Fitting a nanobody to a peptidase inhibitor family I36 protein

The site on this peptidase inhibitor family I36 protein, from Actinophytocola xanthii, poses a mixed chemical problem. Its strands and loops place aromatic rings beside acidic side chains and polar backbone. A binder has to cover the greasy parts without stranding polar groups that would otherwise bond to water.

The target sequence, possibly one domain of the protein: MVSTAAAAPGDATPDARHGVPALLTKQAASAAELRAQLDLQLELFPGGRQTASNEISYGGGQFVVSYAQPGEKQVRAADCPSGWFCFYDRTNYGYPRGRLSDVGVQNLSTWGWENRTESVHNNTSTYVEFLDNNEGFLFCMESRAVSSDVNPWRNQADMVNRGGQHAFC

The starting nanobody: EVQLVESGGGVVQPGGSLRLSCAASGSDFSIERMAWYRQAPGKQRELVALINNLGDIRSADSVKGRFTISRVNAKDTVYLQMNSLRPEDTALYYCYMSTLEDGILDFYWGQGTLVTVSS

Computed backbone of the complex, before any changes:
Amino acid sequence: MVSTAAAAPGDATPDARHGVPALLTKQAASAAELRAQLDLQLELFPGGRQTASNEISYGGGQFVVSYAQPGEKQVRAADCPSGWFCFYDRTNYGYPRGRLSDVGVQNLSTWGWENRTESVHNNTSTYVEFLDNNEGFLFCMESRAVSSDVNPWRNQADMVNRGGQHAFC
Amino acid sequence: EVQLVESGGGVVQPGGSLRLSCAASGSDFSIERMAWYRQAPGKQRELVALINNLGDIRSADSVKGRFTISRVNAKDTVYLQMNSLRPEDTALYYCYMSTLEDGILDFYWGQGTLVTVSS
Repeated sequence: MVSTAAAAPGDATPDARHGVPALLTKQAASAAELRAQLDLQLELFPGGRQTASNEISYGGGQFVVSYAQPGEKQVRAADCPSGWFCFYDRTNYGYPRGRLSDVGVQNLSTWGWENRTESVHNNTSTYVEFLDNNEGFLFCMESRAVSSDVNPWRNQADMVNRGGQHAFC
Repeated sequence: EVQLVESGGGVVQPGGSLRLSCAASGSDFSIERMAWYRQAPGKQRELVALINNLGDIRSADSVKGRFTISRVNAKDTVYLQMNSLRPEDTALYYCYMSTLEDGILDFYWGQGTLVTVSS
């Protein structure tokens, strides 16, 4: 049995998707609202530096979050840069998009991304595991694989583990 | 469209055995991984055992030594042999399969088969 329909982005239903305000999950309606999204991201998760009108980088490029521009389509092609793995707050690769590249275990709460992943593009040369808060296995993405919907694990991933050479899903 | 059919669930006493099976239908898919997950009342669905198309296996620590996953690729079928069953193994057991085609990873689930371990 698969899960019922996932909550829409920005939906404030009783799902446990709540360490971040709805402003950080919605598509901005205007340039002013986009600026408010970026300001709030920087306020709640300090240490980032804005690198584009819709983008904040942490740790000199360790983690990068990108927000949808006003008017962008919710359904899009998987667009993760080569060498990175990306996780999207909506199905069908809808923004906001987080991306990481480092090998090893990383906690998504550092950047406010726990419980937000609904689709994934692993554009790295190795696998990436998606894990719960206790490093419990949820699912794994093979090298160069995409998934437009990680149901039934939507909004459950809290940690990731990118494997090194010679590791398997 | 891939459809998964589980069978083999039932009621057994502690220490007993059951064998679950799950067959996929849908002739055009390359099945990458097959697995069993379970969900007990009030708990989250958890991985029990997983086997990929190369025969590599991952199992939950709680079932190692007692449960054995296997697959027959020619039949697109996965099995779970459950031995030395305990009351805490009581759960709805779901068959899971993933497909990888042209870089697209898709996930499929069965409806679940109930296993009850009680004296």

All structures here are computed, and so is every verdict on binding. Numbering runs sequentially along each chain, without antibody conventions. Residues numbered above 119 belong to the target, and the rest to the nanobody unless stated. Each mutant is built on and compared with the template, the best design so far.

What happens on changing asparagine 52 to valine and leucine 100 to isoleucine? Asn52, in the CDR2 loop, grazes the target's Cys169, while Leu100, in CDR3, rests against Glu142. The mutant underperforms in silico. It has no reliable modelled placement, so the cause is unclear.

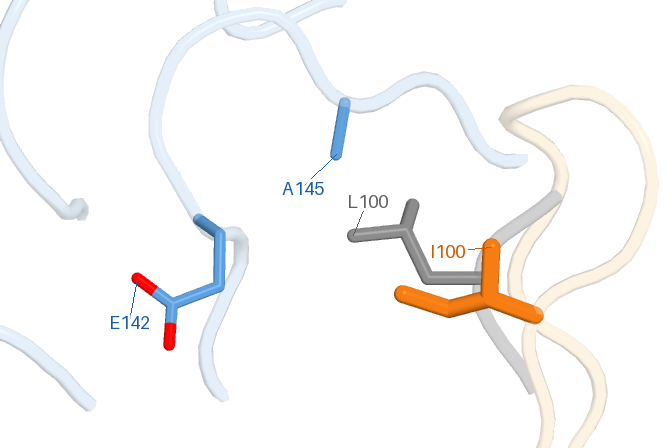
Leucine 100 to isoleucine near the target's Glu142 and Ala145, with the old side chain gray, the new one orange and target residues blue. These views use one predicted model apiece and draw its polar contacts as dashes; the text goes by what most predictions agree on, which may be fewer bonds.

What about asparagine 52 to arginine, arginine 58 to leucine and phenylalanine 107 to serine? Beyond Asn52's light contact, Arg58 in CDR2 forms a salt bridge with Glu129 and leans on Phe137, and Phe107 in CDR3 lies against Val150 and Trp153. Predicted binding is reduced, and the docking becomes uncertain. Losing the charge pair or the ring could be responsible.

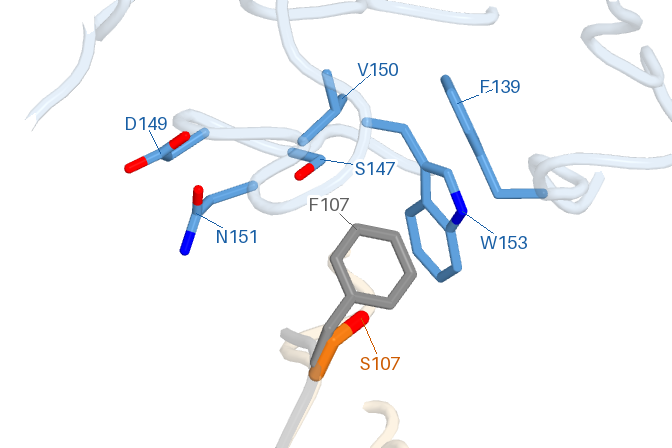
Phenylalanine 107 to serine, overlaid on the template's pose near Val150 and Trp153.

How do asparagine 52 to methionine and leucine 105 to tyrosine fare? Asn52 only brushes Cys169, whereas Leu105 in CDR3 touches Met141 and hydrogen-bonds to Val146, backbone to backbone. The pair is predicted to be harmful. No dependable arrangement emerges, though tyrosine may be too bulky here.

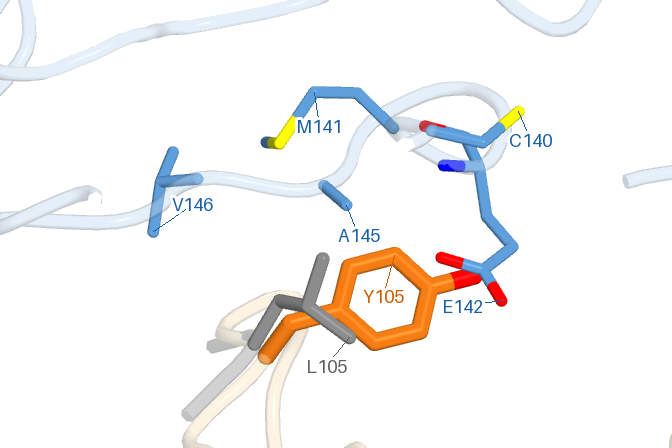
Leucine 105 to tyrosine, overlaid on the template's pose near Met141 and Val146.

What comes of glycine 103 to tryptophan and isoleucine 104 to tryptophan? In CDR3, Gly103 shares a backbone hydrogen bond with Val146, and Ile104 sits against that same residue. This mutant is expected to be a weaker binder, and its position is unresolved. Glycine may permit a backbone shape that tryptophan resists.

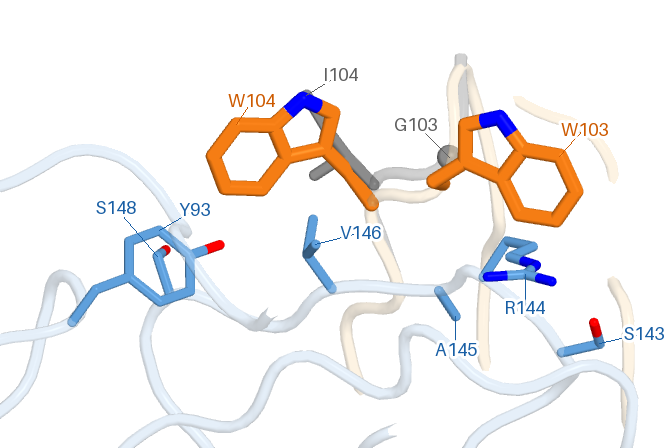
Glycine 103 and isoleucine 104 to tryptophan, near Arg144, Ala145 and Val146.

How does the interface respond to tyrosine 96 to valine and phenylalanine 107 to isoleucine? Both CDR3 rings contact Trp153, and Phe107 also meets Val150. The substitutions are expected to reduce affinity. With no trustworthy complex to inspect, one guess is that small branched side chains cover the tryptophan poorly.

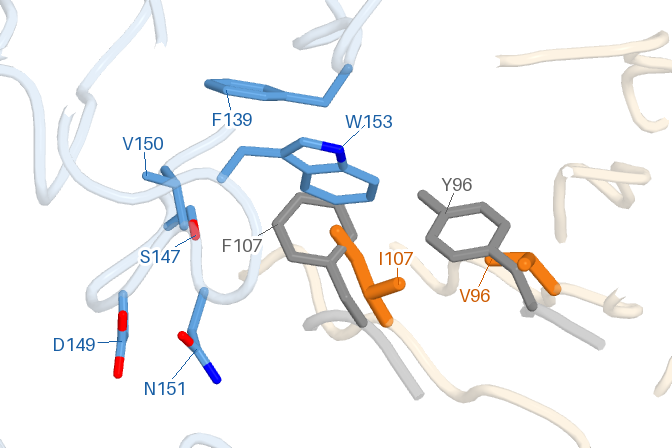
Tyrosine 96 to valine and phenylalanine 107 to isoleucine, near Val150 and Trp153.

What follows from arginine 33 to lysine, arginine 58 to aspartate and phenylalanine 107 to histidine? Arg33 in CDR1 pairs with Glu142, Arg58 pairs with Glu129, and Phe107 covers Val150 and Trp153. Predicted binding falls, leaving the orientation in doubt. Aspartate could repel Glu129, but the three effects cannot be separated.

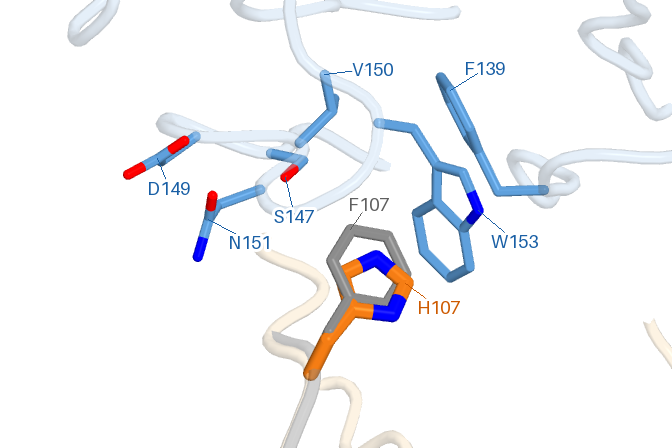
Phenylalanine 107 to histidine, overlaid on the template's pose near Val150 and Trp153.

And asparagine 52 to arginine with phenylalanine 107 to leucine? The old residues meet Cys169 and the Val150–Trp153 patch, respectively. In silico, the mutant underperforms and finds no convincing fit. Leucine stays greasy but lacks a flat face, which may matter.

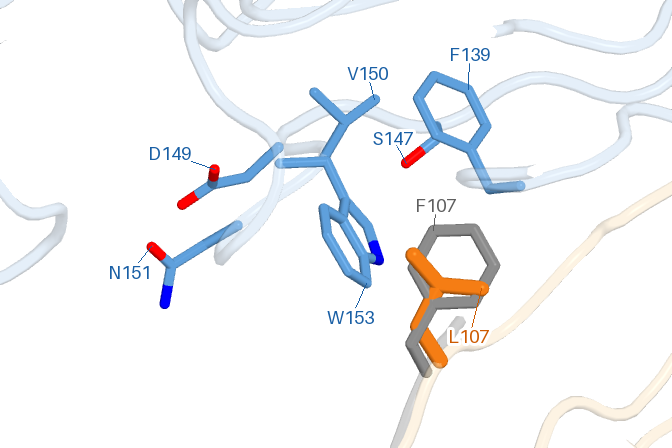
Phenylalanine 107 to leucine, near Phe139, Val150 and Trp153.

What is the effect of tyrosine 96 to arginine and phenylalanine 107 to lysine? These are again the CDR3 rings beside Trp153. A weaker binder is expected, with no clear docking geometry. Cations can interact with tryptophan, but burying two of them probably costs too much.

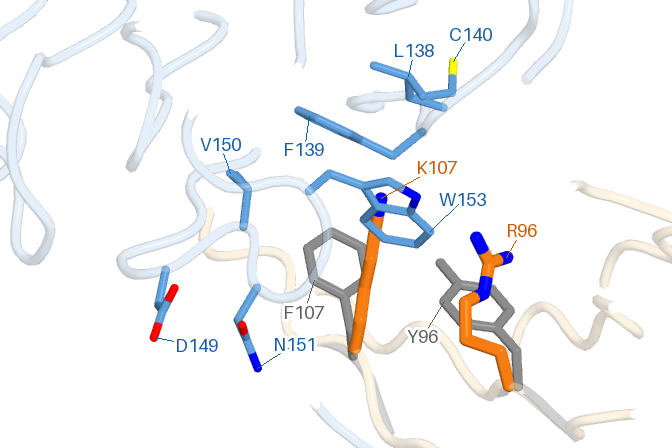
Tyrosine 96 to arginine and phenylalanine 107 to lysine, overlaid on the template's pose near Val150 and Trp153.

What does phenylalanine 107 to tyrosine do alone? It adds just a hydroxyl to the ring that meets Val150 and Trp153. The substitution is predicted to be harmful, and the complex is no longer well defined. This isolates position 107 as sensitive, perhaps because its snug, nonpolar surroundings suit phenylalanine's exact shape.

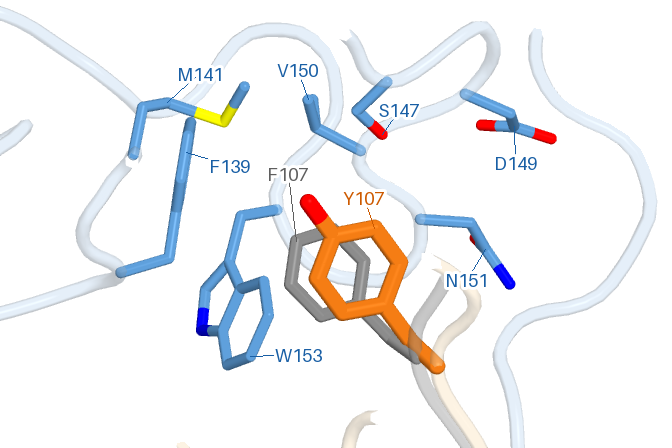
Phenylalanine 107 to tyrosine, overlaid on the template's pose near Phe139, Val150 and Trp153.

Where do leucine 50 to valine, leucine 100 to lysine and leucine 105 to tyrosine lead? Leu50 in CDR2 touches Phe137, while the other two touch Glu142 and Met141. Predicted binding is reduced. Lysine might in principle pair with Glu142, but the placement is too uncertain to tell.

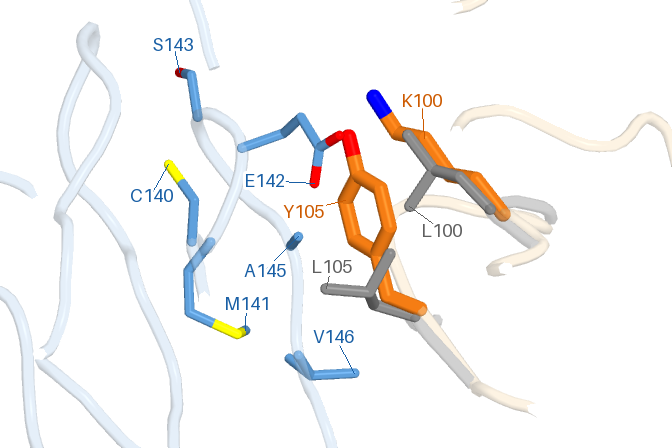
Leucine 100 to lysine and leucine 105 to tyrosine, overlaid on the template's pose near Met141 and Glu142.

How about aspartate 56 to lysine and leucine 105 to glutamine? Asp56 in CDR2 has no consistent partner, and Leu105 contacts Met141 and the Val146 backbone. The mutant outperforms by a wide margin in silico and becomes the template. Lys56 reaches Phe168. Gln105 keeps leucine's contacts, adds Ala145, hydrogen-bonds to the backbones of Cys140 and Glu142, and bonds through its own backbone to Ser147, while Ile104 loosens from Val146. Satisfying the target's backbone plausibly drives the gain, though Lys56 may contribute.

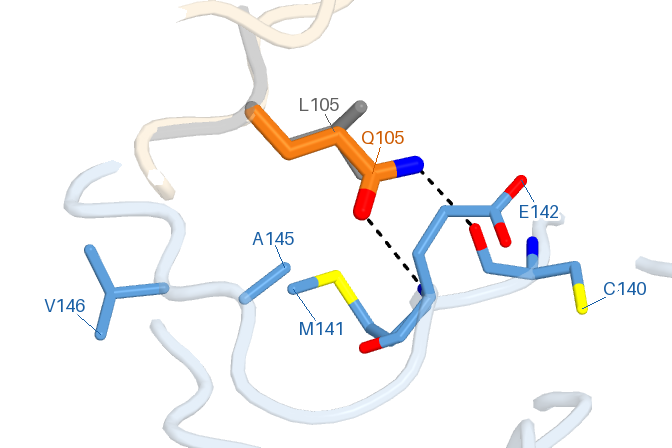
Leucine 105 to glutamine, near Cys140, Met141, Glu142, Ala145 and Val146.

What happens with glycine 103 to tyrosine, glutamine 105 to tyrosine and phenylalanine 107 to leucine? Gly103 bonds to Val146, Gln105 holds its backbone network, and Phe107 now meets Phe139, Met141 and Val150. Together they are expected to reduce affinity sharply. No credible complex results, possibly because several anchors are disturbed at once.

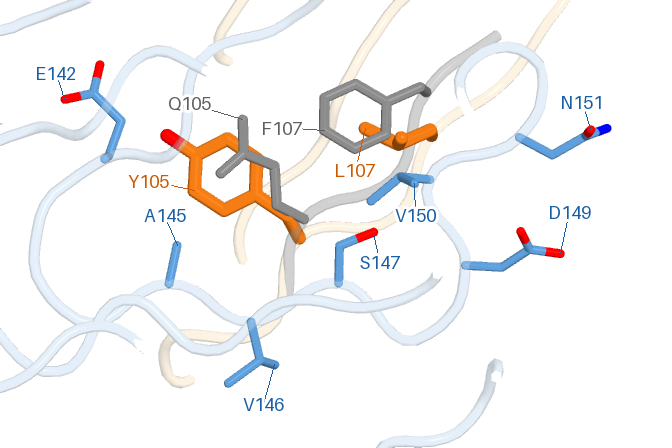
Glutamine 105 to tyrosine and phenylalanine 107 to leucine, near Glu142, Val146 and Val150.

What does isoleucine 104 to threonine do? Ile104 now only skims Val146. Predicted binding is essentially unchanged, and the template stays. Threonine skims it too, so there was probably little to lose.

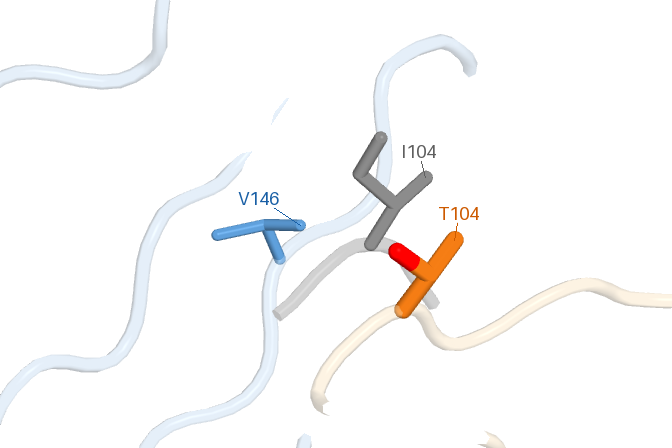
Isoleucine 104 to threonine, beside Val146.

How do glutamate 32 to arginine, arginine 33 to threonine and isoleucine 104 to tryptophan combine? Glu32 in CDR1 has no lasting contact, Arg33 forms a salt bridge with Glu142, and Ile104 grazes Val146. Predicted binding is improved, and all three enter the template. Arg32 stays unengaged, Thr33 hydrogen-bonds to the Cys169 backbone, and Trp104 settles against Val146. Better coverage may help, as may removing an acid that began near Glu142. The credit cannot be divided, but the Arg33 salt bridge is dispensable in this combination.

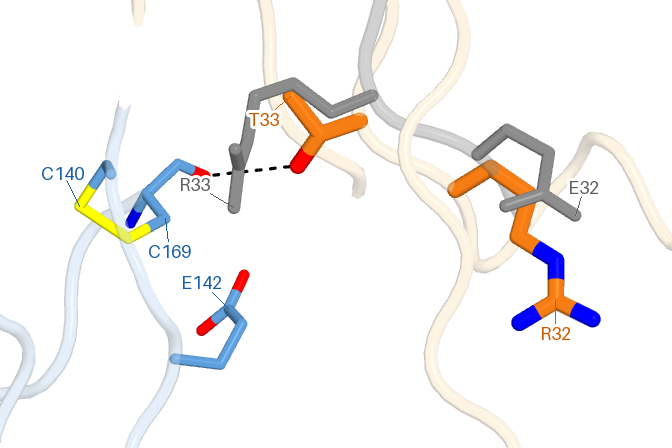
Glutamate 32 to arginine and arginine 33 to threonine, near Cys140, Glu142 and Cys169.

What of glutamine 105 to asparagine? Gln105 bonds to the backbones of Cys140, Glu142 and Val146, nestling among Met141, Glu142 and Ala145. The mutant is expected to be a much weaker binder. Asn105 keeps the bonds to Glu142 and Val146 but loses Cys140 and the close fit against Glu142. The same amide, one carbon shorter, apparently cannot reach far enough.

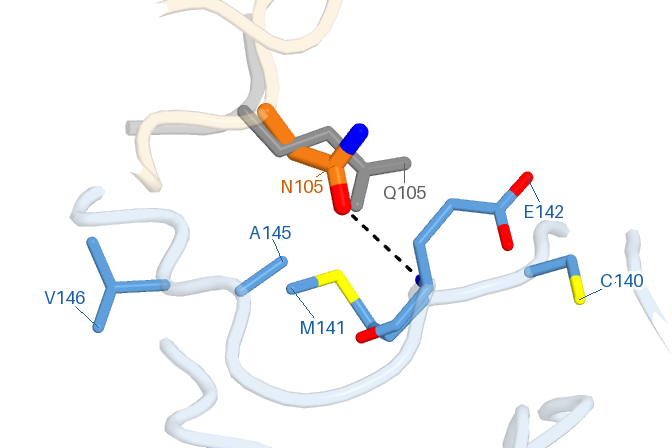
Glutamine 105 to asparagine, near Cys140, Met141 and Glu142.

What about asparagine 53 to lysine? Asn53 in CDR2 makes no regular contact with the target. The substitution is predicted to be helpful and joins the template. Lys53 lies against Phe168, and neighboring Leu54 now does too. Lysine's long hydrocarbon stem probably suits the ring while leaving its charge accessible to water.

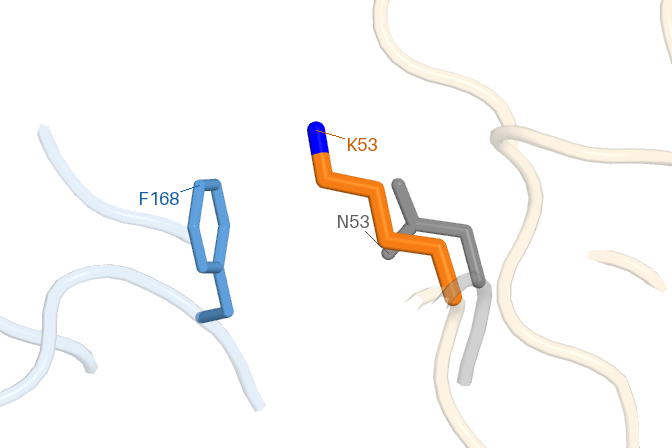
Asparagine 53 to lysine, beside Phe168.

How does glutamine 105 to proline fare? Gln105 still ties the backbones of Cys140, Glu142 and Val146 to CDR3. Predicted binding drops steeply, and the nanobody has no settled position. Proline offers neither a side-chain amide nor a backbone NH, so it presumably cannot sustain that network.

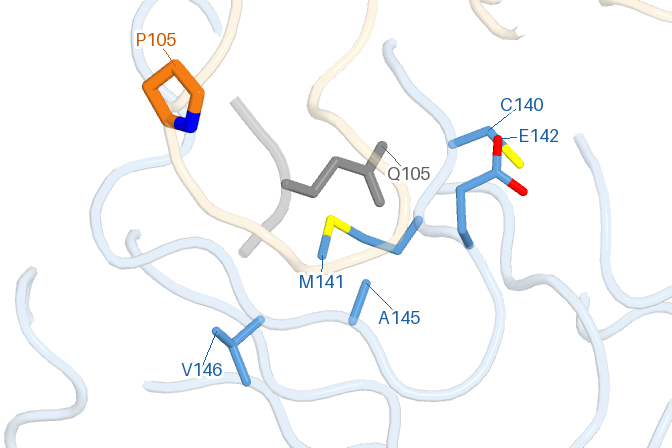
Glutamine 105 to proline, overlaid on the template's pose near Cys140, Glu142 and Val146.

What results from leucine 50 to isoleucine, arginine 58 to threonine and leucine 100 to tyrosine? Leu50 touches Phe137, and Leu100 touches Glu142 and Ala145. Arg58 pairs with Glu129, leans on Phe137 and bonds to the Cys169 backbone. The mutant underperforms badly in silico. Ile50 adds Phe168, Tyr100 adds a bond to the Ser143 backbone, and a few contacts appear elsewhere. However, Thr58 merely brushes Phe168, and Tyr96 and Phe107 leave Trp153. Those losses probably outweigh the additions.

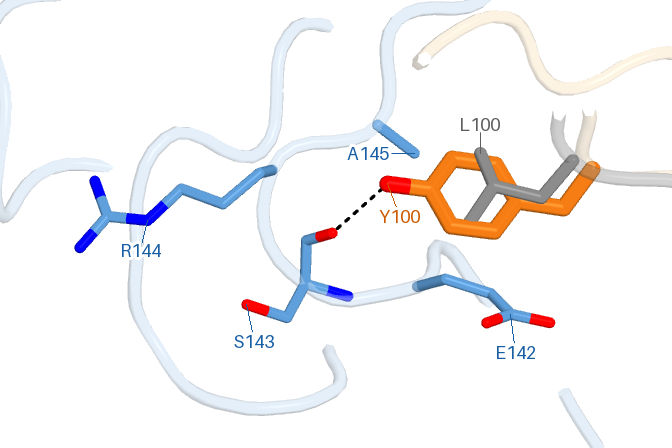
Leucine 100 to tyrosine, near Glu142, Ser143 and Ala145.

The best design overall is the template carrying Arg32, Thr33, Lys53, Lys56, Trp104 and Gln105. It is expected to be a far stronger binder than the starting nanobody, and its interface is modelled with confidence.

Its sequence: EVQLVESGGGVVQPGGSLRLSCAASGSDFSIRTMAWYRQAPGKQRELVALINKLGKIRSADSVKGRFTISRVNAKDTVYLQMNSLRPEDTALYYCYMSTLEDGWQDFYWGQGTLVTVSS

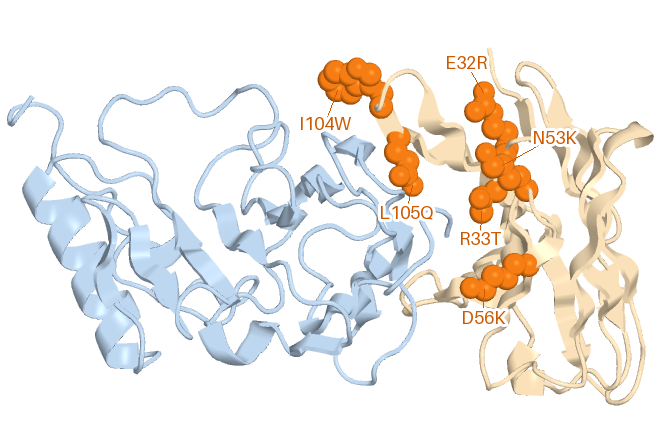
The final complex, with the target pale blue, the binder pale orange and side chains that differ from the start as orange spheres.

The predictions favor glutamine at binder position 105, long enough to bond to the backbones of both Cys140 and Glu142, with Gly103 helping to hold Val146. They favor aromatic cover for Trp153 from Tyr96, Phe107 and the framework's Tyr37 and Trp109. Phe137 suits Leu47, Leu50 and Arg58, whose charge also answers Glu129. At the edges, lysine 53 suits Phe168, and tryptophan 104 fits against Val146, though its separate contribution is unknown.

The predictions argue most directly against shortening or rigidifying residue 105 and against replacing Phe107, even with tyrosine. Replacing Gly103, Tyr96 or Arg58, or putting tyrosine at 105, also looks unfavorable, but those substitutions appear only in combinations.